Biochemist: The target is an XRE family transcriptional regulator from Jeotgalibacillus.

Target sequence: MTREELMELIAGKMKLIRTEANYTQDRMAHVIGVSKKTLVQIEKGRVLPNWTTVVTVCALFREQEILMNLVGGDALEIAELLAREEIDHRKEKTLGGKIWWAEIKIESDIKLQRNLISKHFRIIDDEQYRLFSTFNEQEAKARFDELVQLQRDILS

Starting minibinder sequence: SMSIEEQAVEALAIINQKGEDNEALLQVVDLIIEYDAIKRKGGPDAEEKKEKIAEQLRPIIKKLKQQ

Backbone model:
């Protein structure tokens, strides 16, 4: 998934995200920091929201089931990954959502997973903490092998 | 007083309205992600950790309003 693809997904669902939250166009525009005219144009499919607007929507509506199913998990985590290009440190505890994740490989209590919706990769530990994320399959596999080797070295 | 979620909404709305500030955007995003992790984990120190998030949001919002 690219930034442009996420922007298109959010644009296509903007009206549904708003109506699910029970917001008028005026209220939604105020909440997300755009003009009502801009929101109307987005909902009509005439313009794409800019990146800041997309991140704002992902942050504010991240718990909405429609948005979670649209992106395959926590939309704010996906927006963060797209903004930073990769996440390479033990960070927050992730959502468990097995329906969005295919398990690629498991070794030494470390799991390599692929998101079935966004197609990005993550590495999680046995406590569900995210150790690494990327959209690049080769980087994910290489980092997985490194983390497994580091774990084996600690145990030896 | 405003909840951490209301503060985050206010910060993001100001960032979006005033134009691109990638540093402020990513700072707010990081704080929201940390806040969500605190909520999921819970525990006896959860409220103290949430207050630390609010303390970090406050100066960001203040700076944004001064622009």
């Amino acid at each position: 998934m690219t930034r442009e693809e996420l922007m298109e997904l959010i644009a296509g669902k903007m009206k549904l995200i708003r109506t699910e939250a029970n917001y008028t166009q005026d209220r939604m525009a105020h909440v997300i920091g755009v003009s009502k005219k801009t929101l109307v144009q987005i909902e009509k499919g005439r313009v794409l929201p800019n990146w800041t607007t997309v991140v704002t929507v992902c942050a504010l509506f991240r718990e909405q089931e429609i948005l979670m199913n649209l992106v395959g998990g926590d939309a704010l985590e996906i927006a963060e990954l797209l903004a930073r290009e990769e996440i390479d440190h033990r960070k927050e505890k992730t959502l468990g959502g097995k329906i969005w994740w295919a398990e690629i490989k498991i070794e030494s209590d470390i799991k390599l997973q692929r998101n079935l919706i966004s197609k990005h990769f993550r590495i999680i530990d046995d406590e569900q903490y995210r150790l690494f994320s990327t959209f690049n399959e080769q980087e994910a596999k290489a980092r997985f092998d490194e983390l497994v080797q580091l774990q084996r070295d600690i145990l030896s | 007083s405003m909840s951490i979620e209301e503060q985050a909404v206010e910060a993001l709305a100001i960032i979006n309205q005033k134009g691109e500030d990638n540093e402020a955007l990513l700072q707010v995003v990081d704080l929201i992600i940390e806040y969500d992790a605190i909520k999921r984990k819970g525990g006896p120190d959860a409220e103290e950790k949430k207050e630390k998030i609010a303390e970090q949001l406050r100066p960001i919002i203040k700076k944004l309003k001064q622009q």

Structural biologist: All structures and binding effects here are computed, not measured, and may be mistaken.

Biochemist: Does binding get worse or better with Leu26→Met in the binder?

Structural biologist: Far better, the prediction says. Leu26, on helix 2, rests against the target's Arg84, while methionine settles on the neighbouring Ala83. Its flexible, unbranched side chain may fit this helical surface more easily. This variant becomes the working design.

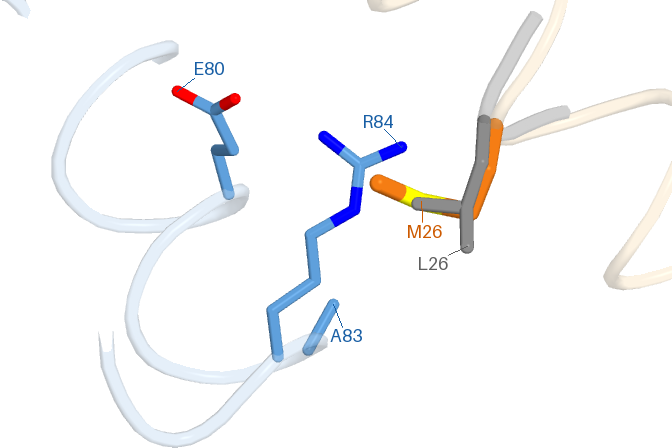
Leu26→Met, with the old side chain gray, the new one orange, and target residues Glu80, Ala83 and Arg84 blue. In every panel, a dashed line is a polar contact in that particular model; the description keeps to bonds found in a majority of the models.

Biochemist: Characterise the binding outcome of Glu20→Val.

Structural biologist: Impaired binding is predicted, so Glu20 stays. This loop glutamate grazes the target's Thr52, and valine makes no lasting contact. A branched hydrophobic residue may be ill suited to a loop at the interface's edge.

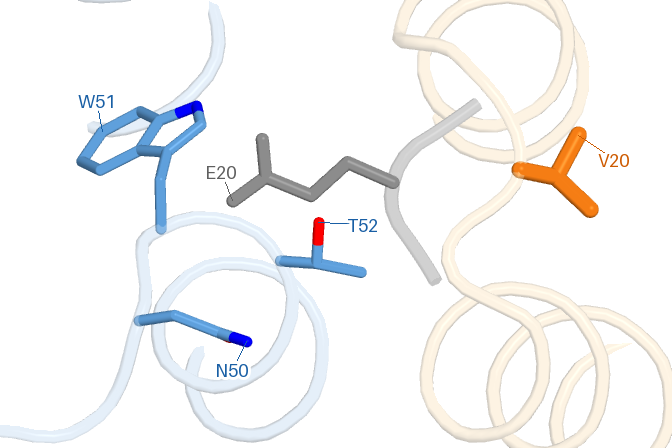
Glu20→Val near target residues Asn50, Trp51 and Thr52.

Biochemist: Can Ala13→His together with Arg40→Leu be regarded as beneficial?

Structural biologist: No, the pair is predicted to be detrimental and is dropped. On helix 1, Ala13 only skims target residues His30 to Gly33, while histidine contacts His30 and Gly33 and hydrogen-bonds to the His30 backbone. On helix 2, leucine keeps Arg40's contact with target Leu95 and adds Thr94, but forfeits a salt bridge to Asp74 and a hydrogen bond to the Lys93 backbone. Binder Ile33 also loses touch with target Glu92. The losses may outweigh the gains, though neither mutation can be blamed alone.

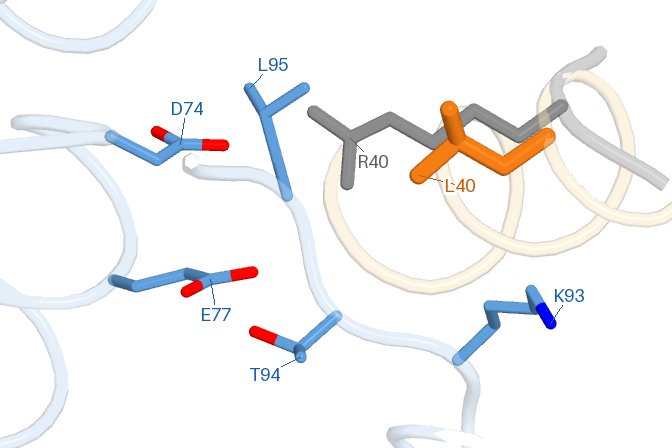
Arg40→Leu with target residues Asp74, Glu77, Lys93, Thr94 and Leu95.

Biochemist: Does Ile15→Lys tend to improve or spoil binding?

Structural biologist: It is expected to spoil it badly. Ile15, on helix 1, only brushes target Thr52, yet the lysine variant cannot be placed reliably on the target. That faint contact doesn't explain the loss; perhaps isoleucine supports the binder's own fold. It stays.

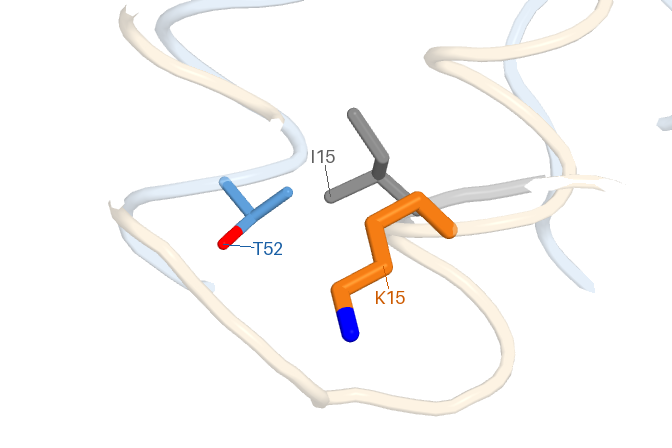
Ile15→Lys laid onto the earlier design's pose, beside target Thr52.

Biochemist: Is binding worse or better with Glu20→Gly?

Structural biologist: Worse, by prediction, so it is set aside. Both residues lightly touch target Thr52, and the contacts offer no explanation. Glycine might make the loop too mobile.

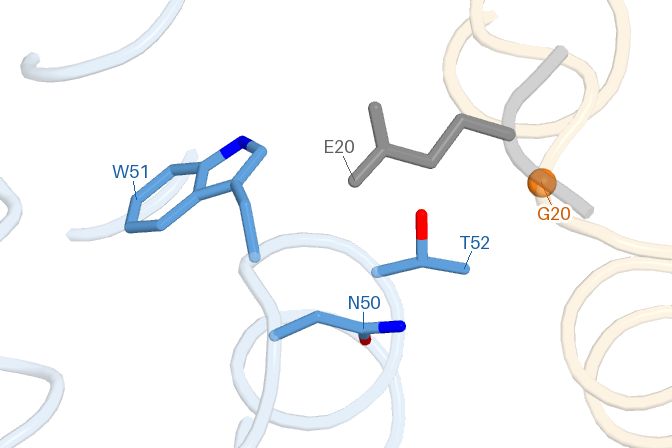
Glu20→Gly near target residues Asn50, Trp51 and Thr52.

Biochemist: How would you characterise Asp36→Leu?

Structural biologist: Severely impaired binding, as modelled. Asp36, on helix 2, lies against target Arg62 and forms a salt bridge with it, despite the nearby acidic Glu63 and Asp74. With leucine, no dependable binding arrangement emerges. Pairing with the arginine probably matters more than relieving that repulsion, and Asp36 is retained.

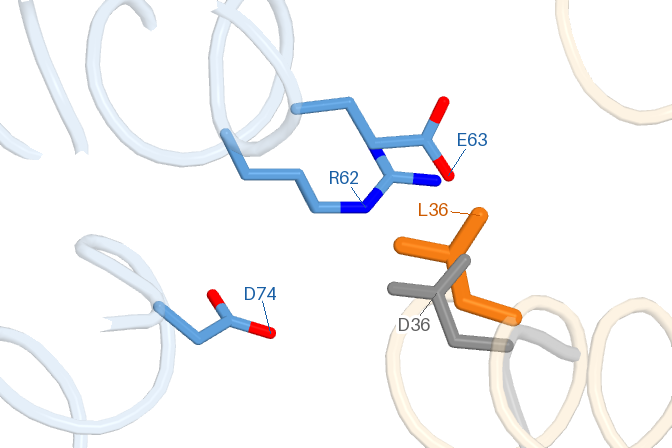
Asp36→Leu overlaid on the earlier pose, with target residues Arg62, Glu63 and Asp74.

Biochemist: Is Ala13→Leu with Val29→Ala beneficial for engaging the target?

Structural biologist: No, it is predicted to be highly detrimental, and neither is kept. Ala13 sits at the edge of target residues His30 to Gly33, and Val29, on helix 2, meets target Leu76. The variant has no convincing placement. Leucine could crowd one site or alanine leave a hollow at the other, but their effects can't be separated.

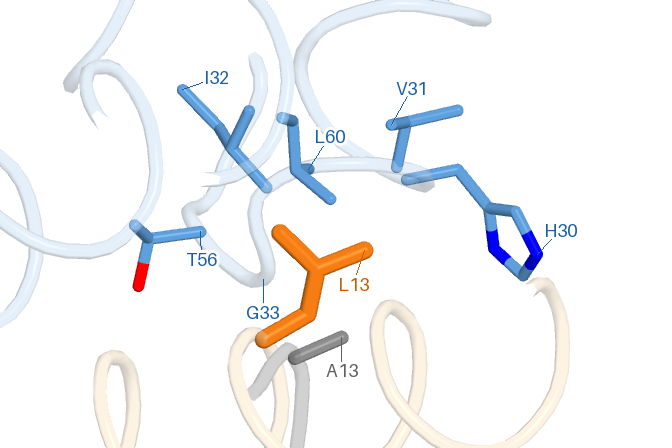
Ala13→Leu overlaid on the earlier pose, with target residues His30 to Gly33, Thr56 and Leu60.

Biochemist: Would Glu20→Leu improve or spoil binding?

Structural biologist: It is predicted to spoil it, so Glu20 remains. Leucine grazes target Thr52 just as glutamate does. Since valine, glycine and leucine all fall short, the loop may prefer a charged or polar residue for reasons the contacts don't show.

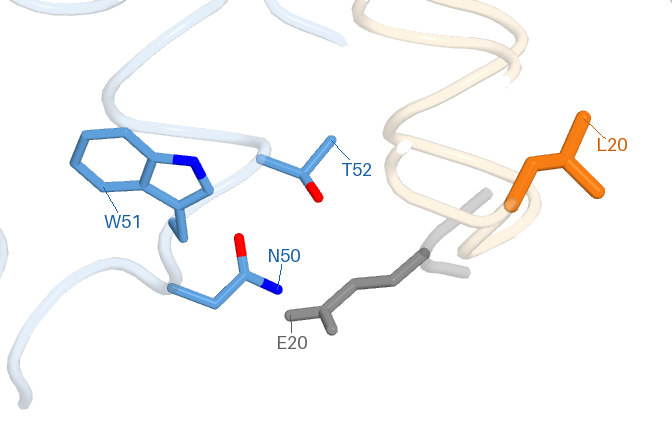
Glu20→Leu near target residues Asn50, Trp51 and Thr52.

Biochemist: Does binding get worse or better with the binder's Ile32→Tyr?

Structural biologist: Far worse, in the prediction. This helix 2 isoleucine nestles against target Arg62 and Leu76, and with tyrosine the binder's position becomes uncertain. The large ring probably doesn't fit that space. Isoleucine is kept.

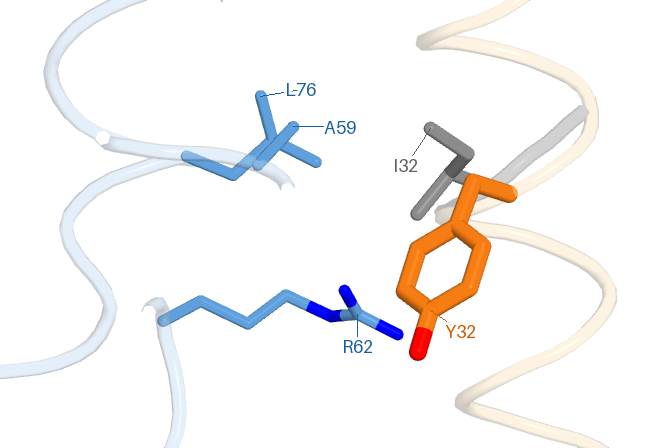
Ile32→Tyr overlaid on the earlier pose, with target residues Ala59, Arg62 and Leu76.

Biochemist: Characterise the outcome of Ile15→Phe.

Structural biologist: Greatly impaired binding is predicted, and the mutation is discarded. Isoleucine's glancing contact with target Thr52 gives way to an unreliable complex. With both lysine and phenylalanine faring badly, I infer that this position needs isoleucine's shape as well as its hydrophobicity.

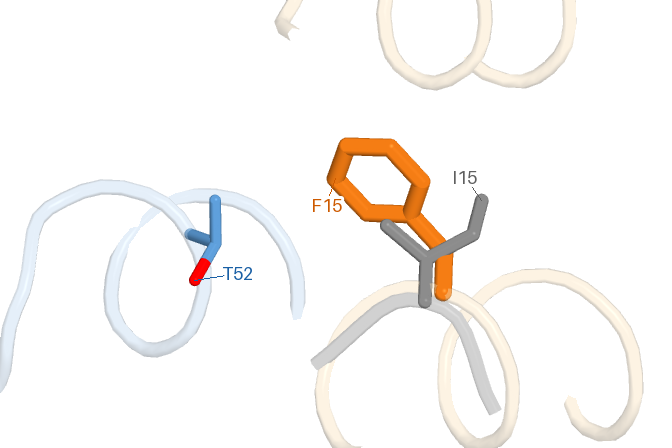
Ile15→Phe beside target Thr52.

Biochemist: Can Val9→Thr be regarded as beneficial?

Structural biologist: Yes, it is predicted to be beneficial, and it joins Met26 in the working design. Both residues lean on target Leu60 from helix 1, so the contacts don't account for the gain. Threonine keeps valine's branched shape, and its hydroxyl may suit a partly exposed site.

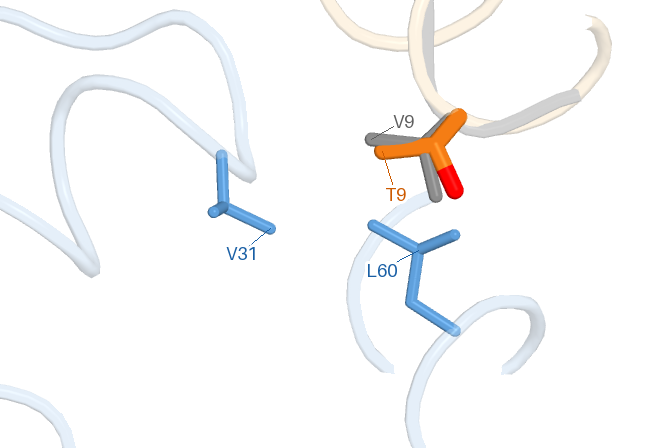
Val9→Thr with target residues Val31 and Leu60.

Biochemist: Does Leu25→Ala tend to improve or spoil binding?

Structural biologist: It is expected to spoil it severely. Leu25, on helix 2, covers target Thr52 and Val55, while the alanine variant finds no well-defined position. A lone methyl group is probably too short to cover that patch, and leucine stays.

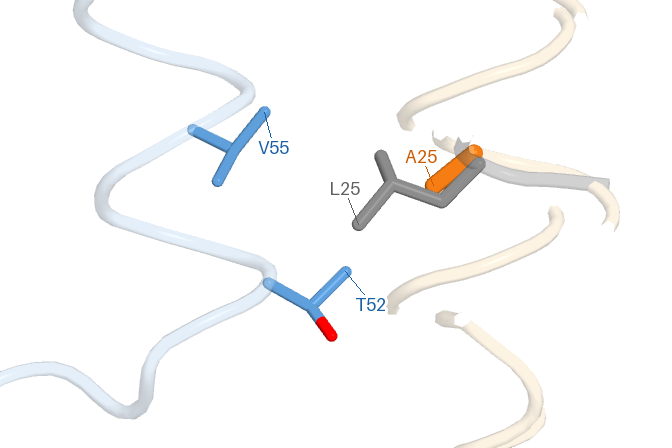
Leu25→Ala overlaid on the earlier pose, with target residues Thr52 and Val55.

Biochemist: Is binding worse or better with Leu12→Asp?

Structural biologist: Much worse, as computed, so Leu12 is retained. It makes a hydrophobic contact from helix 1 to target Leu60, and with aspartate the complex is no longer modelled with confidence. Burying a negative charge against a leucine is likely to be costly.

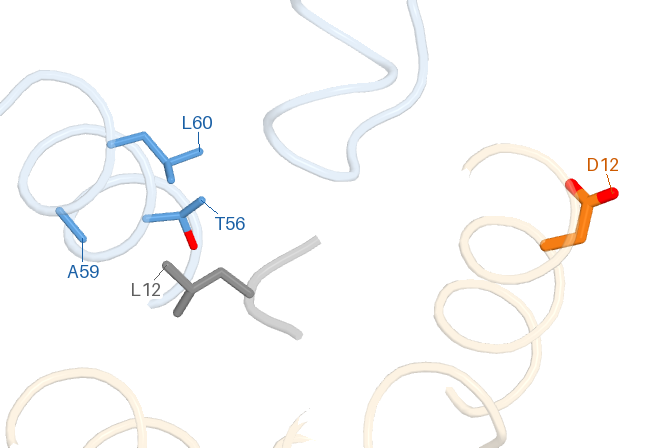
Leu12→Asp overlaid on the earlier pose, with target residues Thr56, Ala59 and Leu60.

Biochemist: What is the binding outcome of Asn16→Gln?

Structural biologist: Strongly impaired binding is predicted. Asn16, on helix 1, hydrogen-bonds to the target's backbone at Ile32 and Thr53 and to the Thr53 side chain, while touching Gly33 and Thr52. Glutamine still sits against target Ile32, Gly33 and Thr52 and bonds to the Thr52 and Thr53 side chains, but the backbone bonds disappear. So does the one between the backbones of binder Gln17 and target Gly33.

Binder Glu20 gains contact with target Thr52, and binder Arg40 a salt bridge to target Glu77, apparently without compensating. The extra methylene probably upsets a closely spaced network, and Asn16 stays.

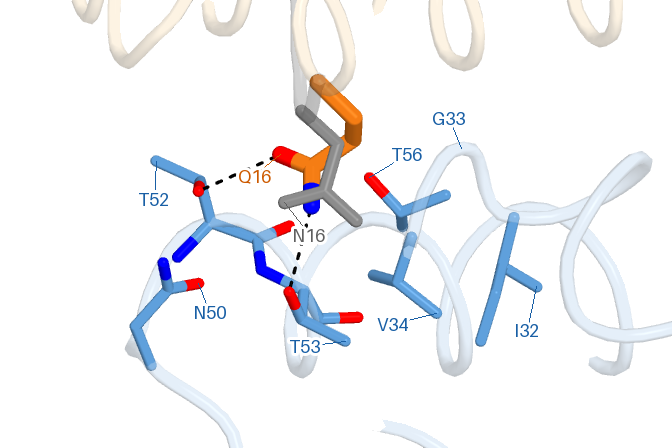
Asn16→Gln among target residues including Ile32, Gly33, Thr52 and Thr53.

Biochemist: Is Ile33→Lys together with Ala37→Arg beneficial?

Structural biologist: Yes, the predicted binding improves, and both helix 2 mutations enter the working design. Ile33 touches target Leu76, Glu80 and Glu92; lysine keeps only Leu76 of these but adds a salt bridge to Asp74. Ala37 simply touches target Glu92, whereas arginine also forms a salt bridge with it and lies against the like-charged Lys91.

Binder Arg40 gains a salt bridge to target Glu92 and loses its bond to the Lys93 backbone, and binder Asp36 sits less snugly against target Arg62. Positive charge plausibly suits this acidic patch, although neither mutation can be credited separately.

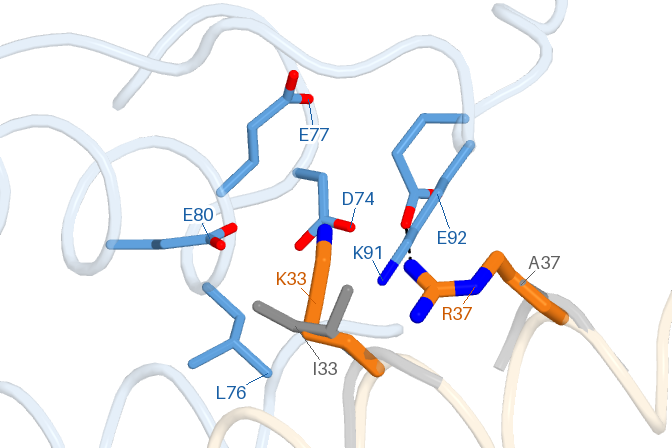
Ile33→Lys and Ala37→Arg with target residues Asp74, Leu76, Glu77, Glu80, Lys91 and Glu92.

Biochemist: Would Ile15→Thr improve or spoil binding?

Structural biologist: It is predicted to spoil it, so Ile15 stays. The faint contact with target Thr52 fades, although binder Asn16 gains a hydrogen bond to that residue. Threonine is branched like isoleucine but smaller and more polar, so it may support the binder's fold less well.

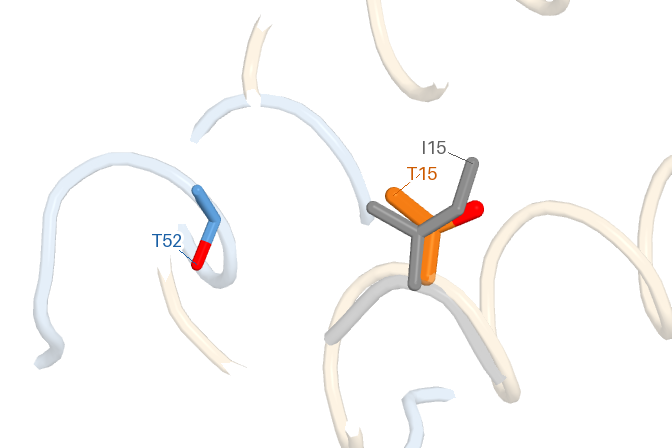
Ile15→Thr beside target Thr52.

Biochemist: Does binding get worse or better with Lys65→Glu?

Structural biologist: Most likely neither, as the prediction is about the same. Neither residue makes a lasting contact with the target from this helix 3 position, which may be why reversing the charge matters little. The working design keeps Lys65.

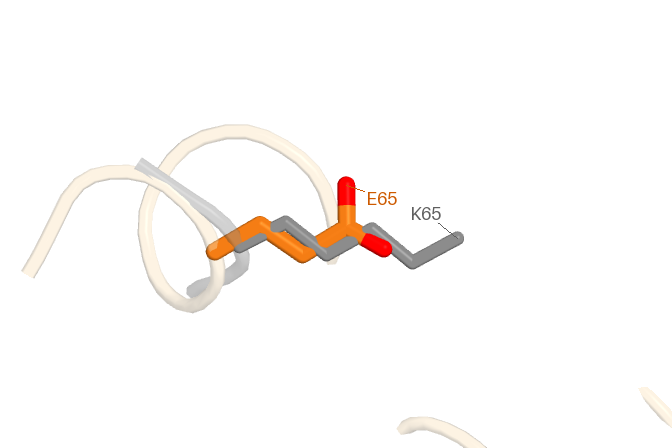
Lys65→Glu, with no target residue near enough to be drawn.

Biochemist: Which design is best overall?

Structural biologist: The one carrying Val9→Thr, Leu26→Met, Ile33→Lys and Ala37→Arg. It is predicted to bind far better than the starting design, and its interface is modelled with confidence.

Final sequence: SMSIEEQATEALAIINQKGEDNEALMQVVDLIKEYDRIKRKGGPDAEEKKEKIAEQLRPIIKKLKQQ

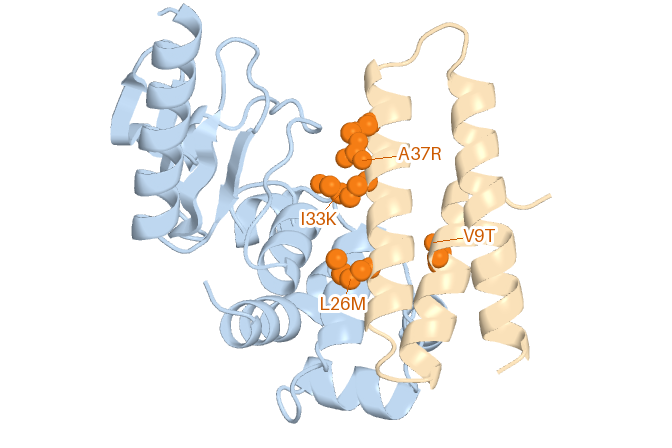
The final complex, with the target pale blue, the binder pale orange, and side chains that differ from the start as orange spheres.

Biochemist: What does this target want from a binder?

Structural biologist: On helix 1, the predictions favor Thr9 and hydrophobic Leu12 against target Leu60. They also favor a short amide, Asn16, bonding to target Ile32 and Thr53, with the binder's Gln17 backbone meeting target Gly33.

On helix 2, they favor well-fitted, nonaromatic hydrophobic side chains: Leu25 on target Thr52 and Val55, Val29 and Ile32 on target Leu76, and flexible Met26, which in the final design reaches target Glu80, Ala83 and Arg84. Complementary charges surround these. Binder Asp30 and Asp36 pair with target Arg84 and Arg62, binder Lys33 and Lys39 with target Asp74 and Glu63, and binder Arg37 and Arg40 with target Glu92, though not every pair is tested individually.

In the binder, the predictions argue against putting an acid at position 12, lengthening Asn16, shrinking Leu25, placing a bulky ring at 32 or making Asp36 hydrophobic. They also favor keeping Ile15 and Glu20, which seem to matter despite making so little contact with the target.